# Minibinder mutations against the Thoeris protein ThsB

The starting design was an 88-residue helical minibinder, modelled with its first three helices against the TIR-like domain-containing Thoeris protein ThsB from the Bacteroidota/Chlorobiota group.

Target sequence: MGLLEWLFGAEENNNERRKKVFISFAIEDIQYRNYLVEQAKKKNSPFYFIDMSAKKAWKQSEWKKRCRTKIKQCDGVIALLSKKTHLAGGARWEIQCAREEEVKIIGMHIFKNNKGAIPTELKGKRVIEWNWNNLEKFINQL

Starting binder sequence: SEERSEYVVSVFEEVGEILKNNFGLSKDEIEALLYVLASPYVEEEDIEEFRDYLKERLGERYDEFVKRLKKAVAKYKDIFDVDRVFPQ

The two are predicted to dock like this:
């Protein structure tokens, strides 16, 4: 258990351990990623997330190394899906990375309609609609 | 909504064209900048690394770049927090 996880666990509740969750998303969907994070905070949810995309432009090989390291440290991955996600190489790489590292992953559609193609990297994985209860079920099973 | 999503895409395209045409930033550099501007969750260490990268990339044009970027995104503060990334 790292120092950061120790500190957060002790401050929140000694009987409760927060799950570390990576969120993969197409940059165009960033406002929905931001909303998900804020809702998790408001609900005092049993997870928090890690953000990796900022490093792509100047350190592509280093970005992939750092991203893989962070995904390996996560209990699970949420892949946010829109009609743009199958065109988002970075998001698809993150999904494939989670599969290679055997980190549990779930896909979640942002919209009820116009869902678009599901990236092939999610083949065989659950894909749900945006629903807080189903998301919490995934988190609780991690 | 899809209308909000299309609006955000159009803003990213508008700002991206300015970055490409006026400062010659690559697609990857533009995407990274847009991400850092729009995400409140990027760690300060990563923001500092990105600023240092841009200072070296742009050289003496860096101060002009920040000034023009802030002007270009001023009307999009519902999407971008440019002062957090370039605080001066």
């Amino acid at each position: 258990m790292g120092l950061l996880e120790w500190l957060f666990g002790a401050e929140e509740n000694n009987n409760e351990r927060r799950k570390k969750v990576f969120i993969s998303f197409a940059i165009e969907d960033i406002q929905y990623r931001n909303y998900l994070v804020e809702q998790a905070k408001k609900k005092n949810s049993p997870f928090y997330f890690i953000d990796m995309s900022a490093k792509k432009a100047w350190k592509q090989s280093e970005w992939k190394k750092r991203c893989r390291t962070k995904i390996k440290q996560c209990d699970g991955v949420i892949a946010l899906l829109s009609k743009k996600t199958h065109l988002a190489g970075g998001a698809r790489w993150e999904i494939q990375c989670a599969r290679e590292e055997e980190v549990k992953i779930i896909g979640m559609h942002i919209f009820k309609n116009n869902k678009g193609a599901i990236p092939t990297e999610l083949k065989g994985k659950r894909v749900i609609e945006w629903n807080w209860n189903n998301l919490e079920k995934f988190i609780n099973q991690l | 909504s899809e209308e909000r999503s299309e609006y955000v895409v159009s803003v990213f395209e508008e700002v991206g064209e300015i970055l490409k045409n006026n400062f010659g930033l690559s697609k990857d550099e533009i995407e990274a900048l847009l991400y850092v501007l729009a995400s409140p969750y990027v760690e300060e260490e990563d923001i500092e690394e990105f600023r240092d990268y841009l200072k070296e990339r742009l050289g003496e044009r860096y101060d002009e770049f920040v000034k023009r970027l802030k002007k270009a995104v001023a009307k999009y503060k519902d999407i971008f927090d440019v002062d957090r990334v370039f605080p001066q």

The binder's first helix ran past target Ile27, Glu28, Ile30 and Gln31, with its N-terminal end near target Phe111 and Asn114. The second helix set Tyr35 against target Phe25, Ile27 and Ile30, and the following loop laid Tyr41 on target Asn34 and Val37. Binder Phe50 and Tyr53, in the third helix, rested on target Trp58.

All structures and binding changes here were predicted by a model, not measured in the lab. Each variant was compared with the parent sequence, meaning the best design up to that point.

## 1. Phe12Tyr and Tyr35His

Mutating phenylalanine 12 to tyrosine and tyrosine 35 to histidine reduced predicted binding. Binder Tyr35 had packed against target Phe25, Ile27, Ile30 and Ala54 and hydrogen-bonded to target Arg33 and Asp51; the smaller histidine kept only Ile27. Binder Tyr12 still touched target Ile27 but exchanged Ile30 for Glu28. The losses at position 35 suggested a cause, although the two mutations were not separated.

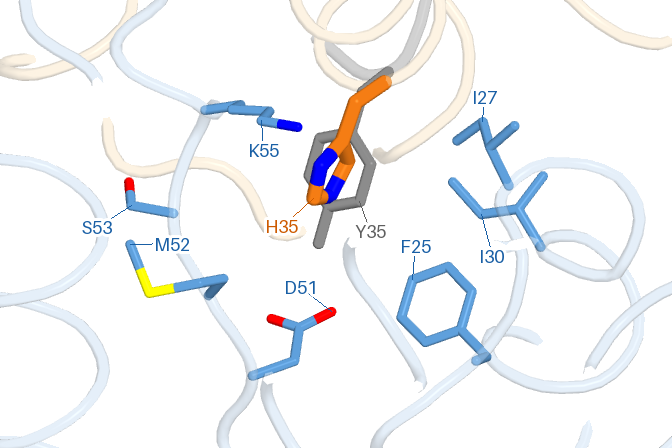
Tyr35His near target Phe25, Ile27, Ile30 and Asp51, with the old side chain in gray, the new one in orange and target residues in blue. Throughout, dashed lines are the polar contacts of just the one model drawn; some don't hold up in repeat predictions, and the text doesn't count them.

## 2. Ala38Arg and Tyr41Phe

With alanine 38 changed to arginine and tyrosine 41 to phenylalanine, predicted binding fell sharply. The model could not place the binder reliably. In the parent, Ala38 had sat against target Ile30, its backbone hydrogen-bonded to target Asn34, while Tyr41 had bonded to the target's Asn34 backbone and Glu38. Either a bulky charge at 38 or the missing hydroxyl at 41 could have been responsible.

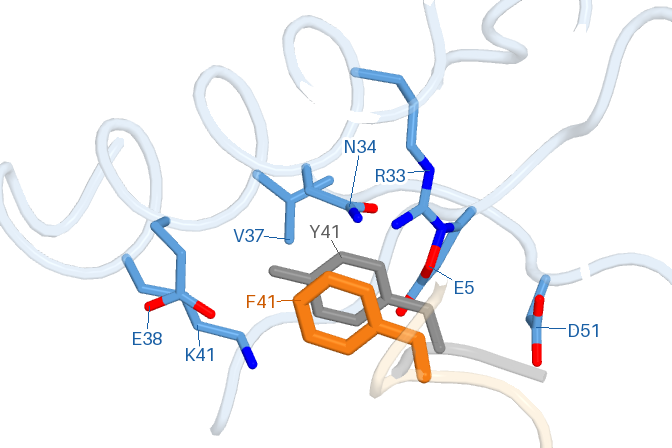
Tyr41Phe beside target Asn34, Val37 and Glu38.

## 3. Tyr35Asn and Tyr41Lys

Tyrosine 35 to asparagine, together with tyrosine 41 to lysine, made the design much less likely to bind, by the model. No dependable pose emerged. The pair removed aromatic rings from two patches, one around target Ile27 and Ile30 and the other around target Val37. A short amide and a flexible, charged chain were presumably poor covers for those surfaces.

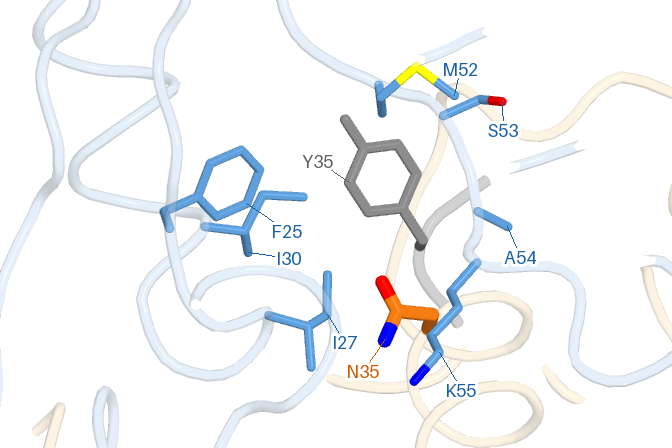
Tyr35Asn with target Phe25, Ile27 and Ile30.

## 4. Glu49Tyr

Changing glutamate 49 to tyrosine left predicted binding essentially unchanged. The glutamate, in the binder's third helix, had only grazed target Trp58 and Lys59, whereas the tyrosine packed against Trp58. Binder Phe50 and Tyr53 already touched that tryptophan, so another ring may have had little to add.

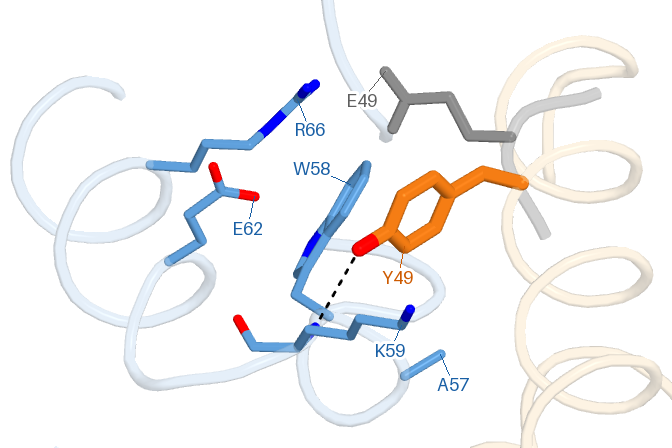
Glu49Tyr next to target Trp58 and Lys59.

## 5. Lys27Glu and Glu60Asp

Lysine 27 to glutamate and glutamate 60 to aspartate made no clear difference to predicted binding. Neither binder position, one in the second helix and one in a loop, held a consistent contact with the target before or after. That probably explained why even a charge reversal was tolerated.

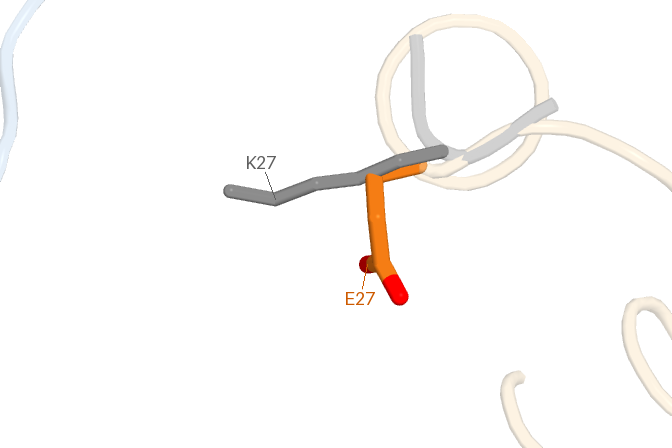
Lys27Glu, with no target residue close enough to draw.

## 6. Val8Gly and Glu29Lys

After valine 8 was mutated to glycine and glutamate 29 to lysine, the model rated the design less likely to bind. Its position on the target became uncertain. Binder Val8 had leaned on target Gln31, and binder Glu29 had brushed target Ala57. Glycine may have loosened the first helix, or lysine may have been unwelcome near the target's lysine-rich stretch from 55 to 59.

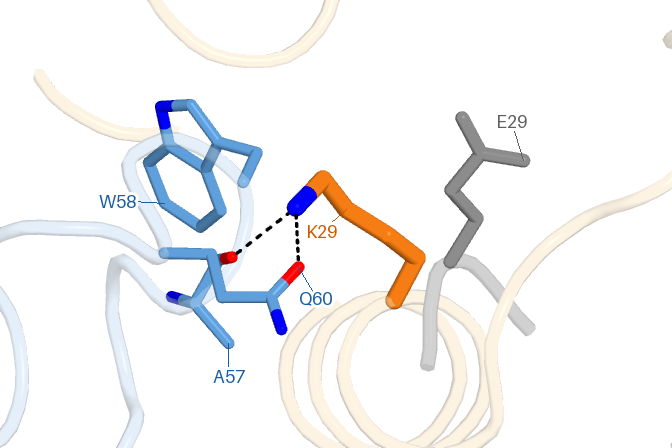
Glu29Lys near target Ala57, Trp58 and Gln60.

## 7. Leu34Glu

Leucine 34 to glutamate greatly reduced predicted binding. The leucine had made only marginal contact with target Ile27, yet the variant could not be positioned with confidence. So slight a contact did not explain the loss. The leucine may have supported the binder's own helix packing, where a charged group would be costly to bury.

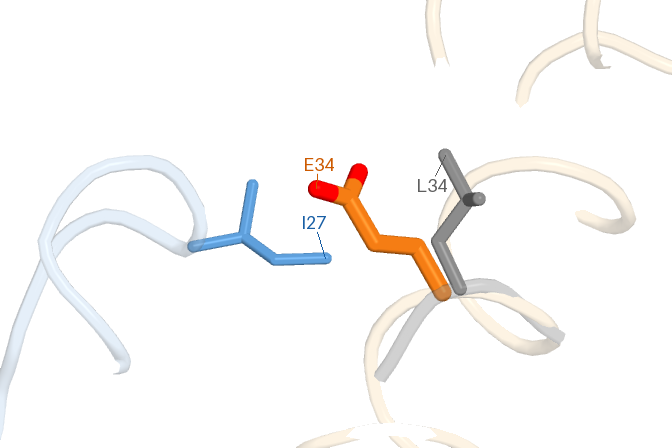
Leu34Glu overlaid on the parent's pose, beside target Ile27.

## 8. Tyr41Phe

On its own, tyrosine 41 to phenylalanine improved predicted binding. The binder's ring gave up its hydrogen bonds to the target's Asn34 backbone and Glu38, along with its contact with target Phe49, and packed against target Asn34, Val37 and Glu38. A nonpolar ring apparently suited this surface, perhaps because the hydroxyl's bonds did not repay the cost of shedding water. This also pointed to Arg38 as the likely problem in variant 2. The variant became the parent sequence.

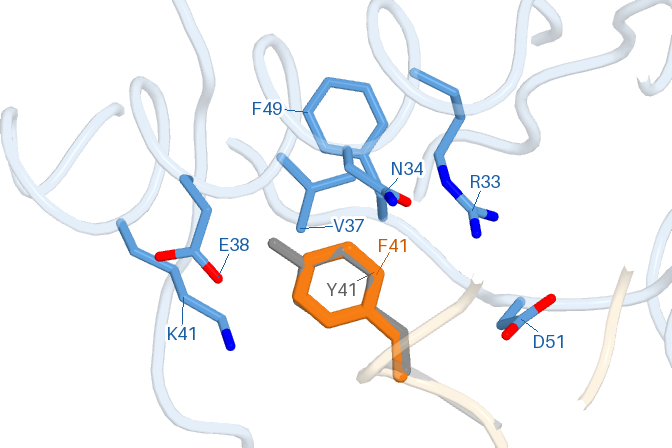
Tyr41Phe among target Asn34, Val37, Glu38 and Phe49.

## 9. Glu31Lys and Asp78Asn

Mutation of glutamate 31 to lysine and aspartate 78 to asparagine lowered predicted binding. In the parent, binder Glu31 had packed on target Ile27 and formed a salt bridge with target Lys56. Lysine lost the bridge and scarcely reached Ile27, while binder position 78 stayed in faint contact with target Gln31. Facing a lysine with another positive charge seemed the likelier cause, though it was not tested alone.

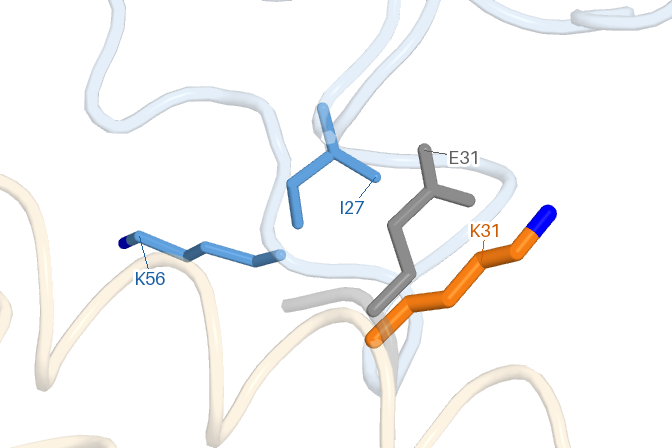
Glu31Lys with target Ile27 and Lys56.

## 10. Ser26Asn

Predicted binding was about the same after serine 26 was changed to asparagine. Neither of these small polar residues engaged the target from this binder loop. Elsewhere, binder Tyr53 gained packing and a hydrogen bond to the backbone of target Ala57, without evident benefit.

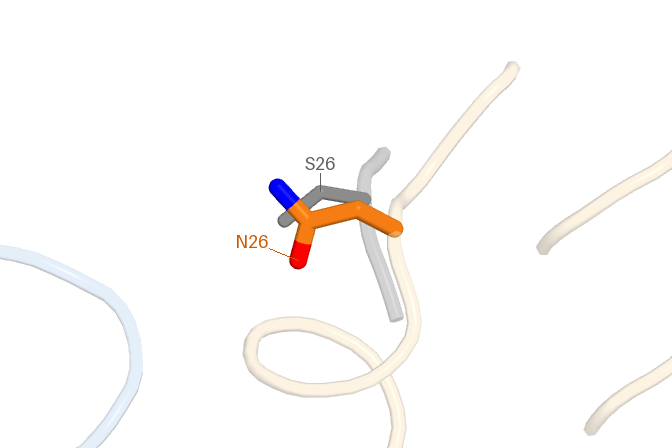
Ser26Asn, with no target residue near enough to show.

## 11. Val42Leu and Tyr53Arg

Valine 42 to leucine, paired with tyrosine 53 to arginine, left predicted binding unchanged. Binder position 42 lost its light contacts with target Asp51 and Ala54, and binder Ser39 lost its hydrogen bond to target Arg33. Binder Arg53 packed on target Trp58 as the tyrosine had, plausibly because arginine's flat guanidinium group can also lie against an aromatic ring.

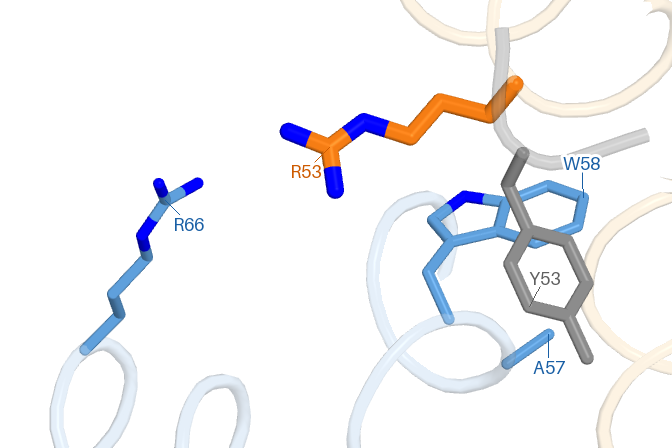
Tyr53Arg near target Ala57, Trp58 and Arg66.

## 12. Ala32Ser and Lys77Thr

Alanine 32 to serine and lysine 77 to threonine made the design more likely to bind, by the model. Binder Ala32 had rested on target Ala57 and Trp58. Serine kept the Trp58 contact and hydrogen-bonded to the backbone of target Lys55 and Ala57, and binder Glu31 gained packing against target Lys55. Binder position 77 stayed clear of the target. A small hydroxyl reaching exposed backbone was a plausible explanation, but neither mutation was isolated. Both were carried into the parent sequence.

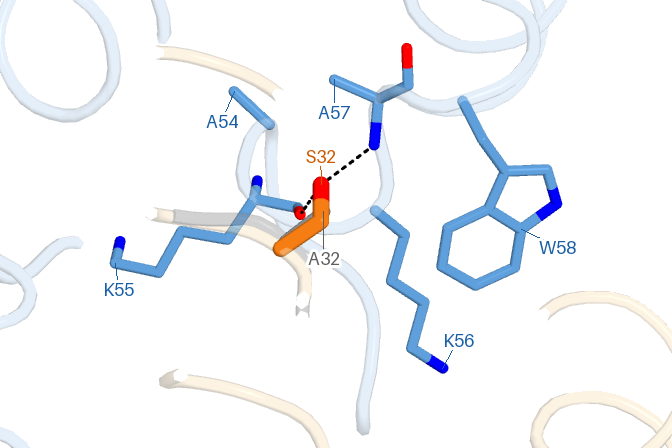
Ala32Ser alongside target Lys55, Ala57 and Trp58.

## 13. Glu43Asn and Ile79Ser

Changing glutamate 43 to asparagine and isoleucine 79 to serine caused a large drop in predicted binding. Binder position 43 lost a slight contact with target Asp51, and position 79 remained just within reach of target Gln31. Binder Glu31 came off target Lys55, while binder Val8 gained packing on target Gln31. These small shifts did not account for the size of the drop.

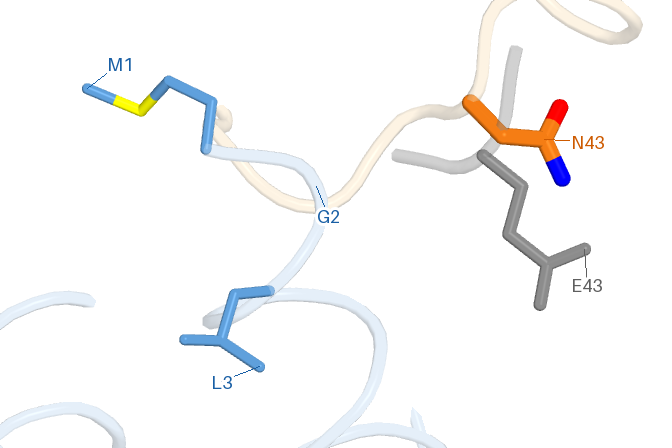
Glu43Asn near target Met1, Gly2 and Leu3.

## 14. Ile79Trp

Isoleucine 79 to tryptophan strongly reduced predicted binding. The larger ring packed against target Gln31, and salt bridges appeared from binder Glu13 to target Lys84 and from binder Asp28 and Glu31 to target Lys55. However, binder Glu2 left target Asn114, and binder Glu31 left target Ile27. Together with variant 13, this suggested that isoleucine's size and shape might help hold the binder's own structure in place.

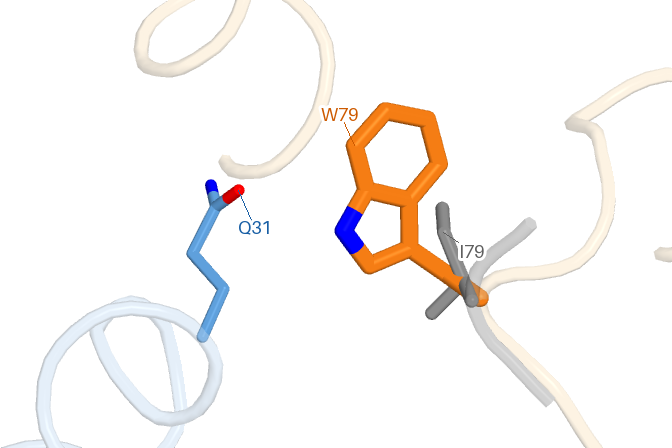
Ile79Trp beside target Gln31.

## 15. Glu2His and Glu49Ala

With glutamate 2 mutated to histidine and glutamate 49 to alanine, the design was predicted to be less likely to bind. Binder His2 lay on target Phe111, without the glutamate's hydrogen bond to target Asn114, and binder Ala49 packed on target Trp58. Binder Ser32 also lost its Trp58 contact and its bond to the target's Lys55 backbone. Gains elsewhere, including a salt bridge from binder Glu31 to target Lys56, apparently did not compensate.

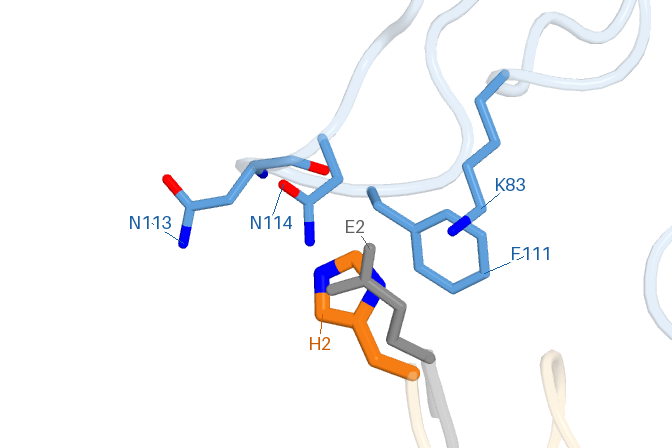
Glu2His near target Phe111, Asn113 and Asn114.

## 16. Phe41Gly

Replacing phenylalanine 41 with glycine cut predicted binding severely. Without a side chain, this binder position no longer covered target Asn34, Val37 or Glu38, and binder Glu2, Glu31 and Ser32 lost packing too. The ring probably served as an anchor, and glycine may also have made the loop more mobile.

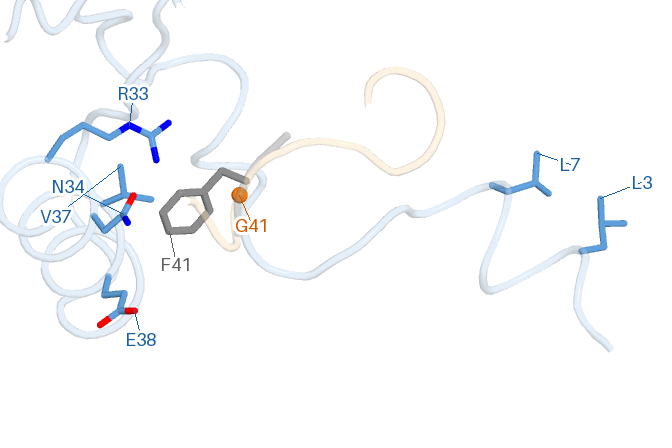
Phe41Gly facing target Asn34, Val37 and Glu38.

## 17. Phe12Thr

Phenylalanine 12 to threonine reduced predicted binding. The binder's ring had spanned target Ile27, Glu28 and Ile30, whereas threonine only skimmed Glu28. The short side chain was evidently unable to reach the two isoleucines, and new packing by binder Phe41 and Glu49 did not make up for it.

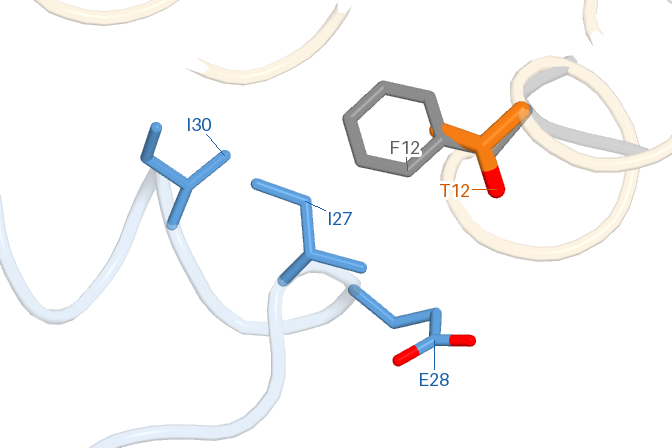
Phe12Thr with target Ile27, Glu28 and Ile30.

## 18. Ser32Ala and Phe41Tyr

Returning serine 32 to alanine and phenylalanine 41 to tyrosine lowered predicted binding. Binder Ala32 still touched target Trp58 but lost the serine's bonds to the target backbone, and binder Glu31 came away from target Ile27 and Lys55. Binder Tyr41 regained its hydrogen bonds to target Asn34 and Glu38. The result agreed with variant 8, but because both positions changed, serine's own contribution remained unresolved.

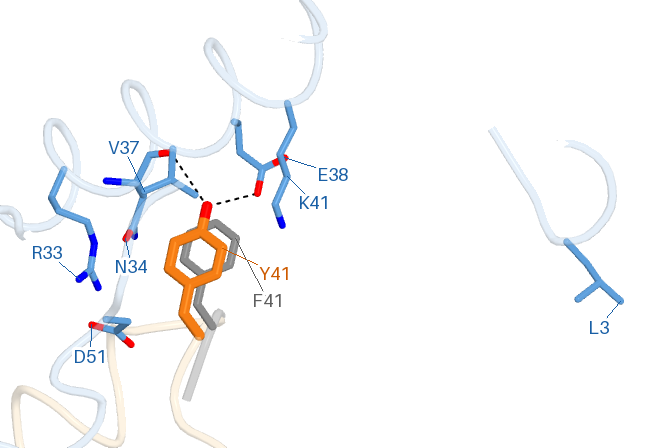
Phe41Tyr among target Arg33, Asn34, Val37 and Glu38.

## 19. Ser10Ala and Ala72Leu

Serine 10 to alanine and alanine 72 to leucine improved predicted binding. Neither binder position had a stable target contact before or after, although binder Glu13 gained a salt bridge to target Lys84. The effect was presumably indirect: alanine favors helix formation, and leucine may have packed the fourth helix more firmly. Both mutations were kept.

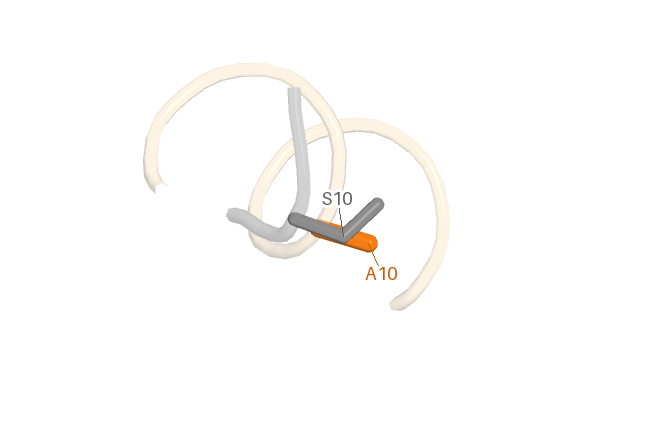
Ser10Ala, with no target residue within drawing range.

## The resulting design

Variant 19 was the best overall, with predicted binding greatly improved over the start and a confidently modelled interface. It carried Ser10Ala, Ala32Ser, Tyr41Phe, Ala72Leu and Lys77Thr.

Final binder sequence: SEERSEYVVAVFEEVGEILKNNFGLSKDEIESLLYVLASPFVEEEDIEEFRDYLKERLGERYDEFVKRLKKLVAKYTDIFDVDRVFPQ

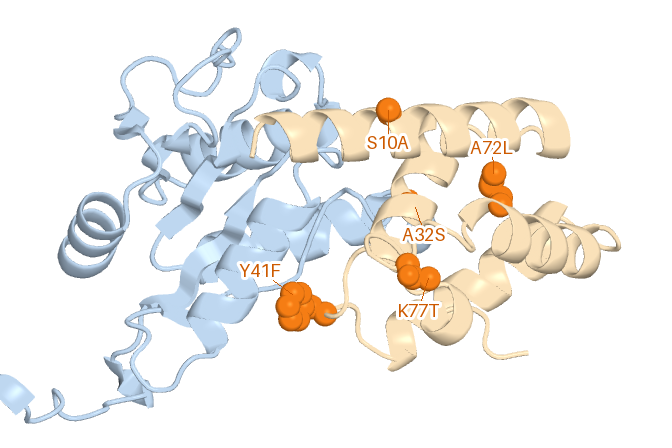
The whole final complex, with the target in pale blue, the binder in pale orange and side chains that differ from the start as orange spheres.

## What the predictions favored

The predictions favored aromatic cover for the target's exposed nonpolar patches. Binder Phe12 and Tyr35 shared target Ile27 and Ile30, with the tyrosine also hydrogen-bonding to target Arg33 and Asp51. At binder position 41, over target Asn34, Val37 and Glu38, phenylalanine was preferred to tyrosine. Binder Phe50 and Tyr53 lay against target Trp58, where arginine at 53 was tolerated and an extra ring at 49 added nothing clear.

Around these anchors, the best design had small residues at close approaches: Ala38 against target Ile30, and Ser32 bonded to the backbone of target Lys55 and Ala57. Acidic side chains met the target's lysines, with binder Glu13 at Lys84, Glu31 at Lys55, Asp46 at Lys56 and Lys59, and Glu49 at Lys59. Binder Glu2 hydrogen-bonded to target Asn114. Support for these choices came from the modelled contacts and from paired mutations, so it was less direct.

The predictions argued against shrinking the rings at binder positions 12 and 41 and, on evidence from paired mutations, against a smaller residue at 35, arginine at 38 or lysine at 31. They also favored keeping binder Leu34 and Ile79, which had little contact with the target but may have supported the shape that presented the other side chains.